Tuning a minibinder against a bacterial YdhG-like domain

The binder covered an exposed stretch of the target's β-sheet and the neighbouring loops, a surface mixing tyrosines, glycines and long basic side chains. The target was a bacterial YdhG-like domain-containing protein, and the binder had 93 residues.

Target sequence: MSQPINTVEEYMAQLPGDRKEDLARLRELIHQVAPNAKEIIKYKMPYYEQNGPLCAFASQKNYISLYILNTPVLQKNADLLGKLNIGKGCIRFKSIDRLPLDAIKKILKESVDANLAHYNDHC

Starting binder: MEVFITNVENEELKKNAIDLAKKVKEFGKKKGIKAFELSFAEEDGELTVFAEINPKAYSEETIKELREFVKEYAKKYGNMKVEFFETPFDLFQ

This is the structural model for those sequences.
Amino acid sequence: MSQPINTVEEYMAQLPGDRKEDLARLRELIHQVAPNAKEIIKYKMPYYEQNGPLCAFASQKNYISLYILNTPVLQKNADLLGKLNIGKGCIRFKSIDRLPLDAIKKILKESVDANLAHYNDHC
Amino acid sequence: MEVFITNVENEELKKNAIDLAKKVKEFGKKKGIKAFELSFAEEDGELTVFAEINPKAYSEETIKELREFVKEYAKKYGNMKVEFFETPFDLFQ
Repeated sequence: MSQPINTVEEYMAQLPGDRKEDLARLRELIHQVAPNAKEIIKYKMPYYEQNGPLCAFASQKNYISLYILNTPVLQKNADLLGKLNIGKGCIRFKSIDRLPLDAIKKILKESVDANLAHYNDHC
Repeated sequence: MEVFITNVENEELKKNAIDLAKKVKEFGKKKGIKAFELSFAEEDGELTVFAEINPKAYSEETIKELREFVKEYAKKYGNMKVEFFETPFDLFQ
């Protein structure tokens, strides 16, 4: 029996303890870099928008998935992420303790800046 | 189908990743499955394949067939781990 999840708080509440701690740190990091981002549930996960799609994250069975929705920004900065699994727009890791947080901040900031630049060109 | 082999340094593991990607692409063409992605990582001295497919583009039966193909073919390489994800590709739009 499943419950619908409509808020990020509801999503976080159903997580196991270690995963909840890791994702709370990731959520805070996103807020620090993009305090004006809209935080919603989309695609059944926490999803962030600021002048366009920004990022999302999900708790998976064996991994945390962090989605960088400006995929060129992720690809340009992939060398900063060490040995983590990196797809087109996804970074996968087992624990936030080994995530290179300075690199993630840079990627998120560049994504915010890229969204703003695109928005200004079309306004 | 896109393939990402950025963090595999071992040459034999890299060759295995390329071979698996080729076979999965051939399977996908045969089954009409085009919207999926493979990525690889070398973890704990072993290769892991990460397979992503858009769950809205295909039936559950078709997604199951792809998952089973990747799992079964990966056994050819011994300890290759398989992680399968259903991610809407429009997430990146």

All structures and changes in binding described here were computed predictions, and none was checked by measurement. Each round added mutations to the template, the best design so far, and was judged against it.

At the start, the binder's strands lay along the target's loop from Gly82 to Gly89 and reached across to its Asn62, Tyr63 and Arg92. The binder's C-terminal tail rested among the target's Tyr43, Tyr47, Tyr67 and Leu69.

Round 1 combined Ala41→Leu and Phe85→Asn, and ranked about level with the template, which was kept. Leu41 lay against the target's Asn85, as alanine had. In the binder's fourth strand, the new asparagine gave up the ring's packing against the target's Gln60 and Arg92 but hydrogen-bonded to its Tyr63.

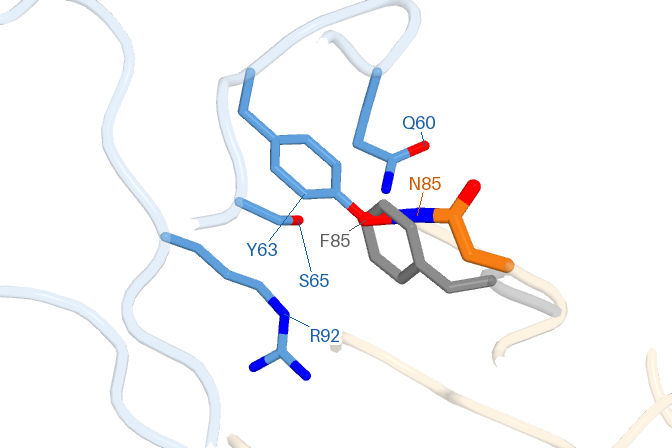
Phe85→Asn near the target's Gln60, Tyr63 and Arg92, with the old side chain gray, the new one orange and target residues blue. Each close-up shows one of several predicted models, with close polar atoms joined by dashes; the discussion ignores those that don't recur across predictions.

Round 2 tried Phe4→Ala, Phe40→Leu and Asp90→Asn, for a large predicted loss. The variant could not be placed reliably on the target, so its contacts were unknown. In the template, Phe4 on the first strand covered the target's Gly87 and Lys88, Phe40 only grazed its Asn85, and Asp90 met its Tyr43. Glycine leaves backbone exposed for a ring to lie on, so losing Phe4 was a plausible cause.

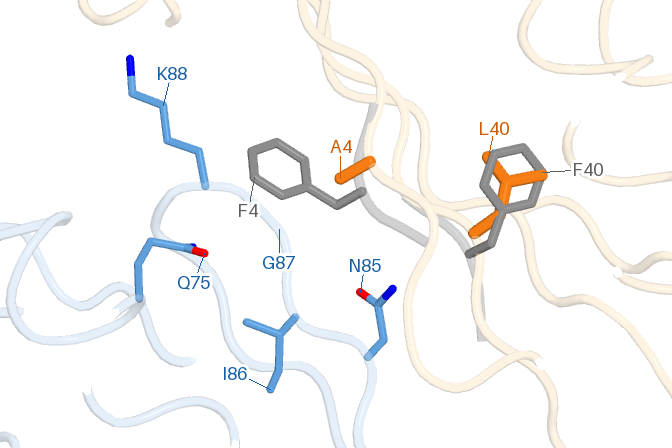
Phe4→Ala and Phe40→Leu, laid onto the template's pose, near the target's Asn85, Gly87 and Lys88.

In round 3, Glu83→Tyr and Gln93→Ile left the ranking essentially unchanged and were not kept. Tyr83 stayed against the target's Asn62 and Tyr63 but lost glutamate's hydrogen bond to Asn62. At the tail's tip, Ile93 gained packing with the target's Pro53, Leu69 and Asn70, plus a backbone hydrogen bond to Leu69. The two effects may have cancelled.

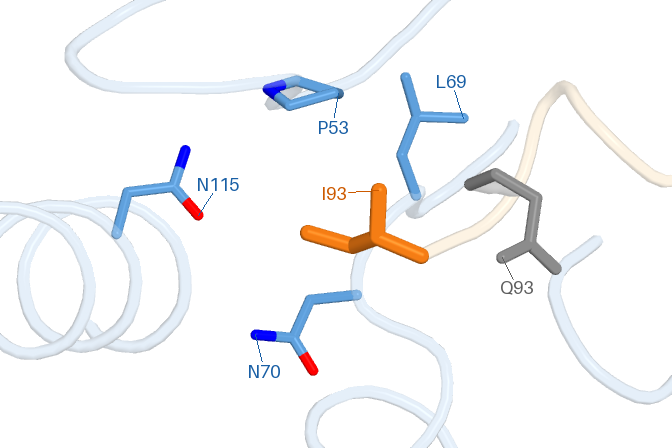
Gln93→Ile beside the target's Pro53, Leu69 and Asn70.

With Glu43→Leu and Phe85→Lys, round 4 ranked lower. Neither side chain at binder position 43 touched the target consistently. Lys85 hydrogen-bonded to the target's Gln60, but replaced the ring lying against its Arg92 with a positive charge, probably a poor trade. The binder's Asp90 also let go of the target's Tyr43.

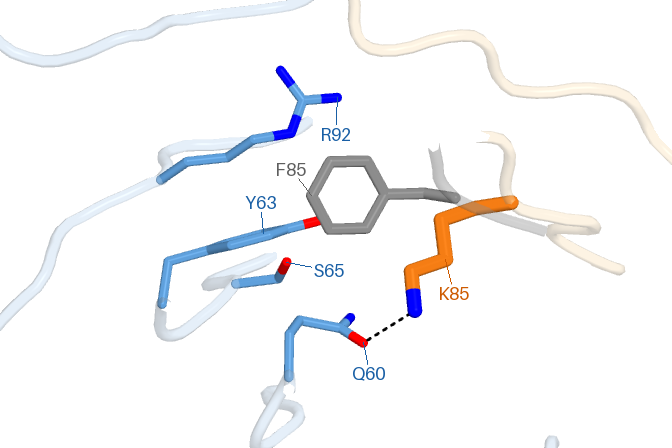
Phe85→Lys near the target's Gln60, Tyr63 and Arg92.

Round 5 made Ala41→Leu alone, ranked higher and supplied the new template. On the second strand, the longer side chain reached the target's Leu84 instead of its Asn85, a hydrophobic pairing that may explain the gain. In hindsight, Phe85→Asn had probably offset this benefit in round 1. The new template also showed the binder's Glu43 in a salt bridge with the target's Arg98.

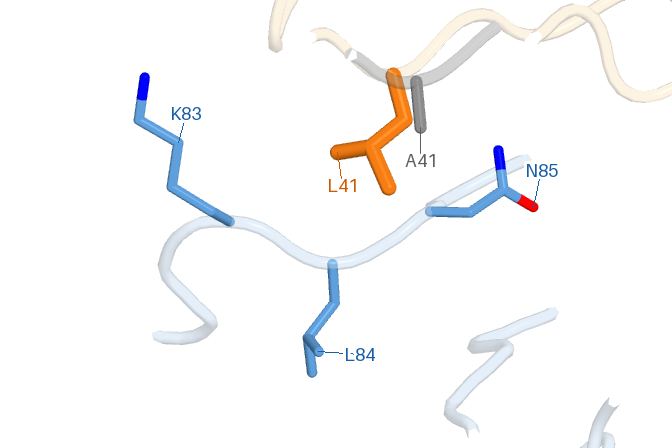
Ala41→Leu beside the target's Lys83, Leu84 and Asn85.

Round 6 brought together Phe40→Leu, Glu83→Tyr and Asp90→Asn, and the result was a predicted loss. Leu40 remained at the fringe, Tyr83 again lacked the hydrogen bond to the target's Asn62, and Asn90 drifted off its Tyr43. The binder's Leu41 and Glu43 lost their partners too, so the damage could not be traced to one mutation.

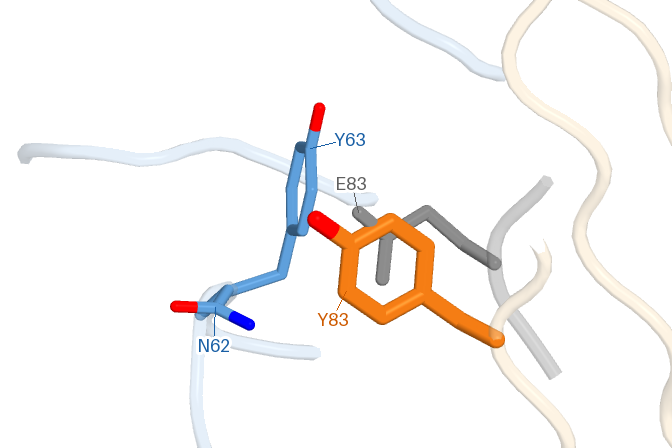
Glu83→Tyr beside the target's Asn62 and Tyr63.

Phe50→Asn, Asp90→Glu and Leu91→Glu ranked far worse in round 7. Asn50, on the third strand, hydrogen-bonded to the target's Tyr63 but no longer covered its Asn85, while Glu90 made a backbone hydrogen bond to its Tyr43. Glu91 formed a salt bridge with the target's Lys42 and hydrogen bonds to its Tyr43 and Tyr47, abandoning Tyr67 and Leu69. The new polar bonds apparently could not make up for the uncovered hydrophobic surface.

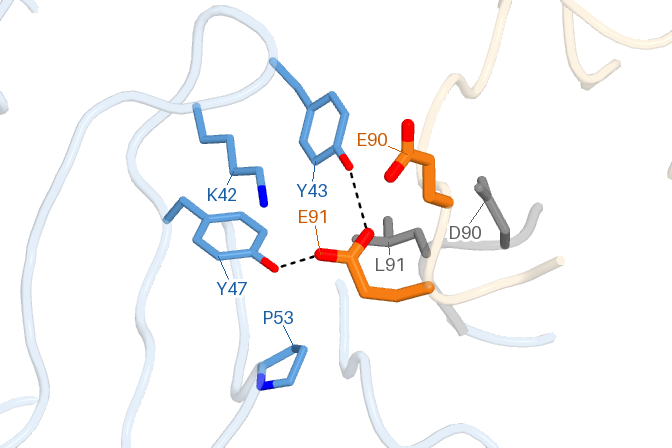
Leu91→Glu and Asp90→Glu near the target's Lys42, Tyr43 and Tyr47, with the old binder laid onto the new pose.

Round 8 introduced Glu2→Gln, Phe50→Tyr and Phe92→Met, for a steep predicted loss. Gln2 lost the salt bridge to the target's Lys88, whereas Tyr50 kept its packing and added a hydrogen bond to the target's Tyr63. Phe92 had lain against the target's Tyr67, Leu69, Thr71 and Gly89, but methionine made only a backbone hydrogen bond to Lys88. Vacating that patch seemed the likeliest cost, though it was not tested alone.

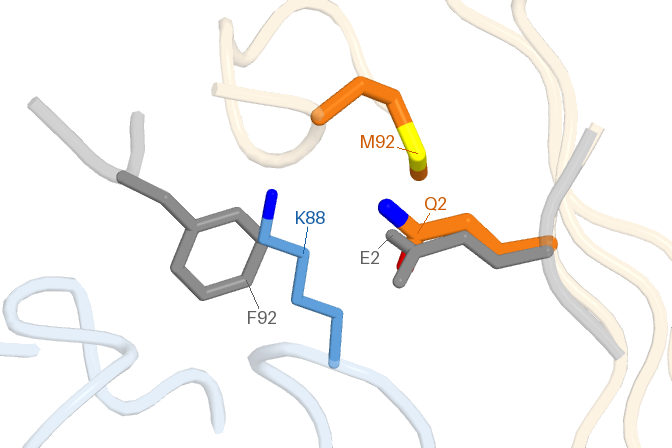
Phe92→Met and Glu2→Gln near the target's Lys88, with the old binder laid onto the new pose.

Round 9, Thr6→Arg with Leu91→Phe, gave a predicted gain, and both were carried forward. Threonine had made no lasting contact, but Arg6 reached from its loop to a target helix, forming a salt bridge with Asp79 and a hydrogen bond to the backbone of Ala78. The tail also rearranged. Phe91 took over Phe92's site on the target's Tyr67, Leu69, Thr71 and Gly89, while the binder's Phe89 settled against the target's Tyr43 and Met45. Either the charge pair or the repacking could have driven the gain.

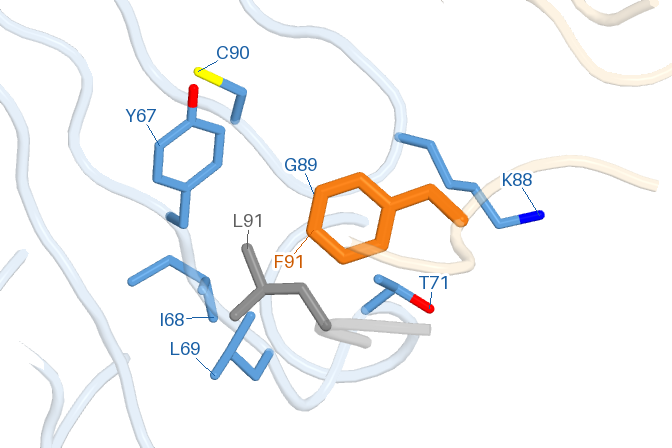
Leu91→Phe among the target's Tyr67, Leu69, Thr71, Lys88 and Gly89, with the old binder laid onto the new pose.

In round 10, Phe4→Leu, Phe40→Arg and Glu83→Met ranked far lower, and no trustworthy binding arrangement emerged. The template's ring over the target's Gly87 and Lys88 was gone, as was the carboxylate that bonded to its Asn62. As in round 2, binder positions 4 and 40 had changed together, so their effects could not be separated.

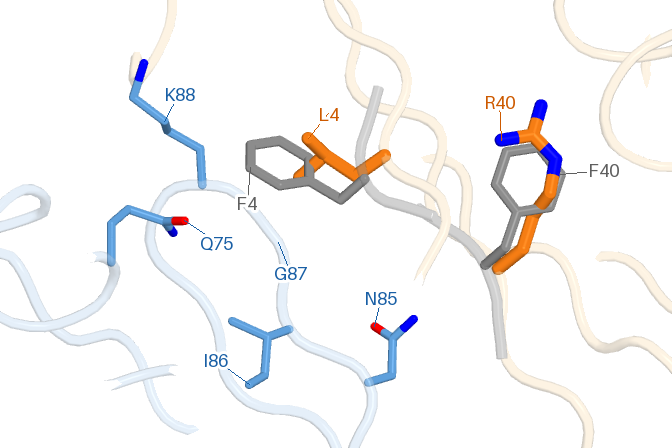
Phe4→Leu and Phe40→Arg near the target's Asn85, Gly87 and Lys88.

Round 11 tested Glu43→Asp, Thr48→Lys and Glu83→Pro, and ranked much worse. Asp43, a carbon shorter, no longer reached the target's Arg98. Lys48 put a positive charge near the target's Lys94, where threonine had made no regular contact. Pro83 lost the hydrogen bond to the target's Asn62 and scarcely met its Tyr63. Proline also lacks a backbone NH, so it may have disturbed the strand.

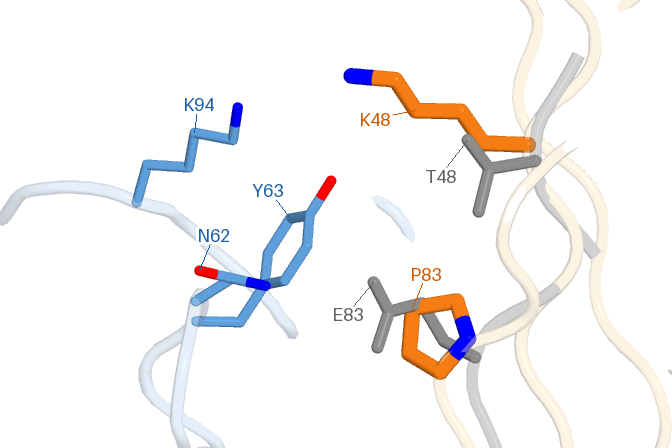
Glu83→Pro and Thr48→Lys with the target's Asn62, Tyr63 and Lys94.

Pairing Phe4→Leu with Glu43→Lys in round 12 produced a predicted loss. Leu4 still touched the target's Gly87 but not its Lys88, and Lys43 turned the salt bridge with its Arg98 into a meeting of like charges. The binder's Arg6 also parted from the target's Asp79. Both reduced packing and repulsion could have contributed.

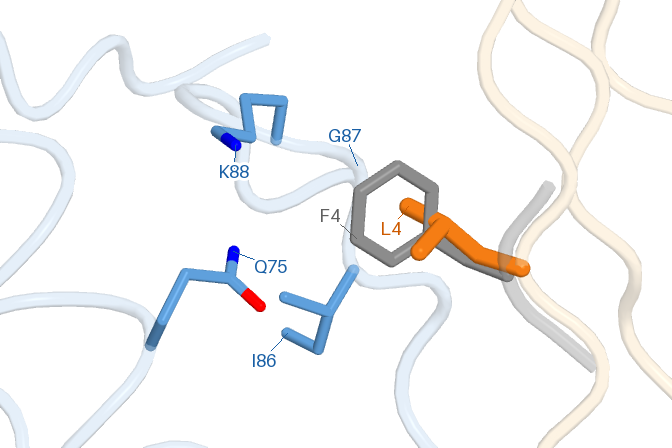
Phe4→Leu beside the target's Gly87 and Lys88.

Round 13, Glu37→Asp and Phe85→Leu, ranked much the same as the template, which stayed. On the second strand, Asp37 retained the hydrogen bond to the backbone of the target's Lys88 but lost contact with its Gly87. Leu85 still lay against the target's Arg92, though not its Gln60. Trimming seemed tolerable with these contacts intact, perhaps helped by new polar bonds elsewhere.

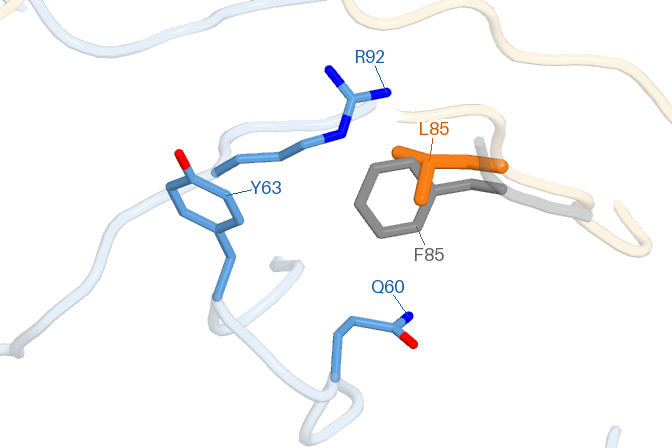
Phe85→Leu near the target's Gln60, Tyr63 and Arg92.

Glu2→Met and Glu52→Asp ranked better in round 14 and entered the template. Met2 lay along the target's Lys88 in place of a salt bridge, using the fact that much of a lysine is hydrocarbon. Asp52, on the third strand, kept the salt bridge to the target's Arg92. The shorter acid may have let the neighbouring strand settle closer, since the binder's Thr87 now met the target's Tyr67 and hydrogen-bonded to its Arg92.

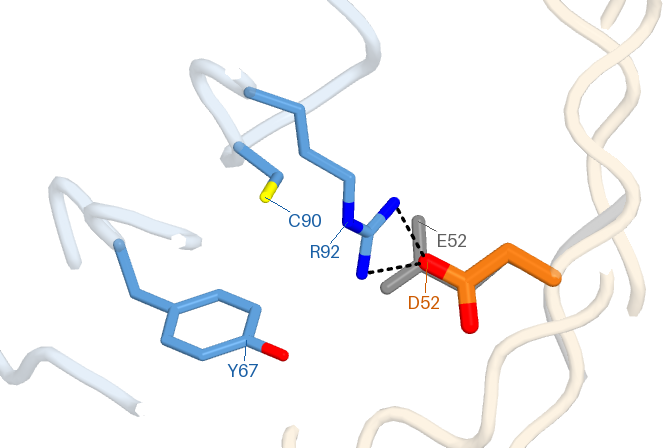
Glu52→Asp near the target's Tyr67, Cys90 and Arg92.

Round 15 made Glu46→Ile, Lys71→Phe and Phe85→Tyr, ranked higher, and all three were adopted. Binder positions 46 and 71, in a strand and a helix, stayed clear of the target. Tyr85 kept a ring against the target's Gln60 and Arg92. Elsewhere, the binder's Phe40 gained a backbone hydrogen bond to the target's Asn85 and Phe50 reached its Arg92, while Leu41 left its Leu84. These shifts did not clearly explain the gain.

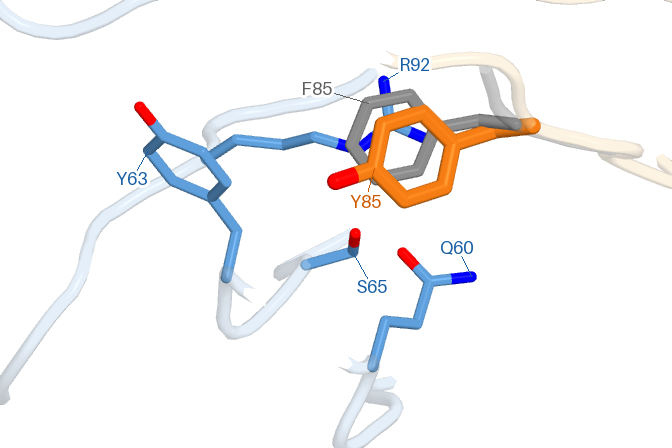
Phe85→Tyr beside the target's Gln60, Tyr63 and Arg92.

For round 16, the mutations were Glu37→Gln, Glu83→Tyr and Tyr85→His, and the predicted loss was large. Gln37 kept glutamate's contacts without its charge. Tyr83 dropped the hydrogen bond to the target's Asn62, and His85 moved from the target's Arg92 to hydrogen-bond with its Tyr63. Removing two acids from a basic surface may have added to the cost, since Tyr83 had been tolerated in round 3.

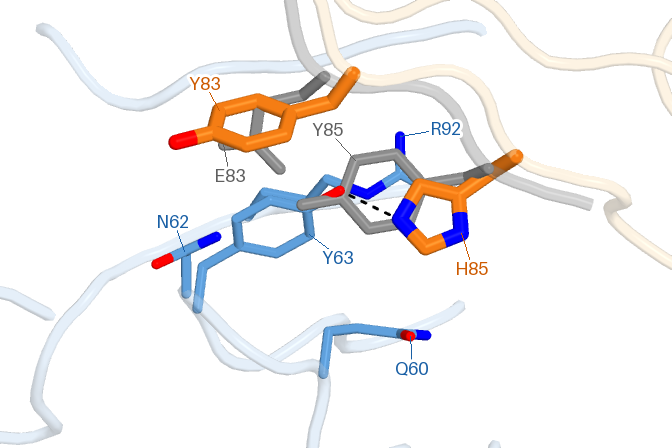
Tyr85→His and Glu83→Tyr near the target's Gln60, Asn62, Tyr63 and Arg92.

Round 17 combined Glu9→Gln, Glu43→Lys and Glu83→Phe, and ranked far lower. Gln9 lost a marginal contact with the target's Lys83, Lys43 again faced its Arg98, and Phe83 lay against its Asn62 and Tyr63 without a hydrogen bond. Each mutation removed a negative charge, which probably suited this surface poorly.

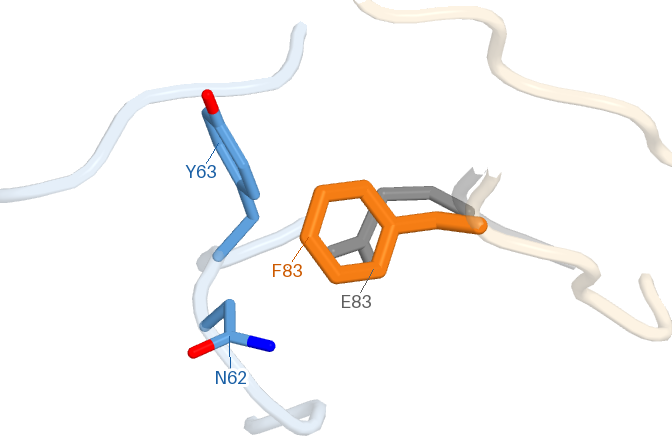
Glu83→Phe beside the target's Asn62 and Tyr63.

In round 18, Met2→Glu, Ala21→Val and Glu68→Asp brought no clear change in rank and were not adopted. Binder positions 21 and 68 sat in helices off the interface. Glu2 both lay along the target's Lys88 and formed a salt bridge with it. Either residue therefore seemed acceptable there, hinting that Asp52 had mattered more in round 14.

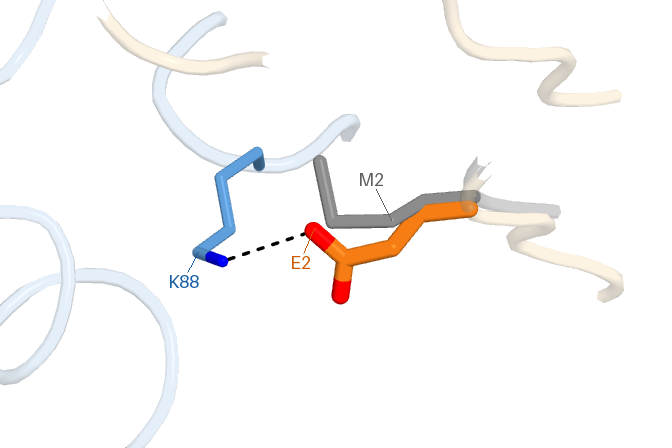
Met2→Glu beside the target's Lys88.

The best design was the template from round 15, carrying Glu2→Met, Thr6→Arg, Ala41→Leu, Glu46→Ile, Glu52→Asp, Lys71→Phe, Phe85→Tyr and Leu91→Phe. It ranked far higher than the start, with a confidently predicted interface.

Final binder: MMVFIRNVENEELKKNAIDLAKKVKEFGKKKGIKAFELSFLEEDGILTVFADINPKAYSEETIKELREFVFEYAKKYGNMKVEFYETPFDFFQ

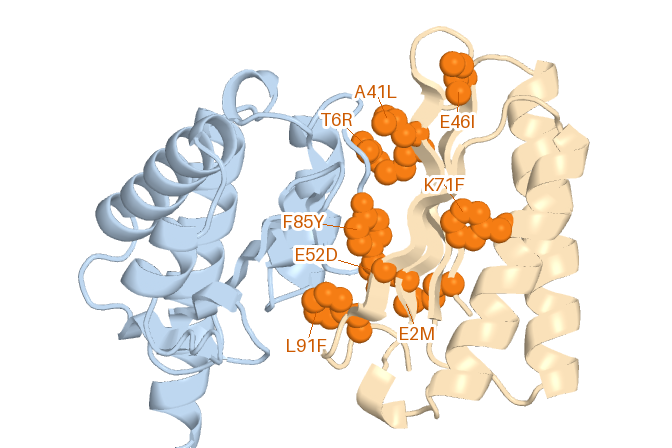
The final complex, with the target pale blue, the binder pale orange and side chains that differ from the start as orange spheres.

Taken together, the predictions favored aromatic cover for the target's flat and hydrophobic patches. The binder's Phe89 and Phe91 covered the surface formed by the target's Tyr43, Met45, Tyr47, Tyr67 and Leu69. Phe4 lay over the target's Gly87 and Lys88, Phe50 over its Tyr63 and Asn85, and tyrosine or another large hydrophobic residue at binder position 85 against its Arg92. Leu41 was the only mutation shown to help by itself, although its contact with the target's Leu84 did not persist.

Around that packing, the predictions favored matched polar partners: the binder's Arg6 for the target's Asp79, Glu43 for Arg98, Asp52 for Arg92, Glu83 for Asn62, and an acid at position 37 by the Lys88 backbone. Binder position 2 accepted methionine or glutamate. With the caution that most mutations came in groups, the changes to avoid were shrinking Phe4, burying a charge in the tail's hydrophobic site, giving up ring packing for a hydrogen bond, and stripping acids from or adding lysines to the strands facing the target's basic residues.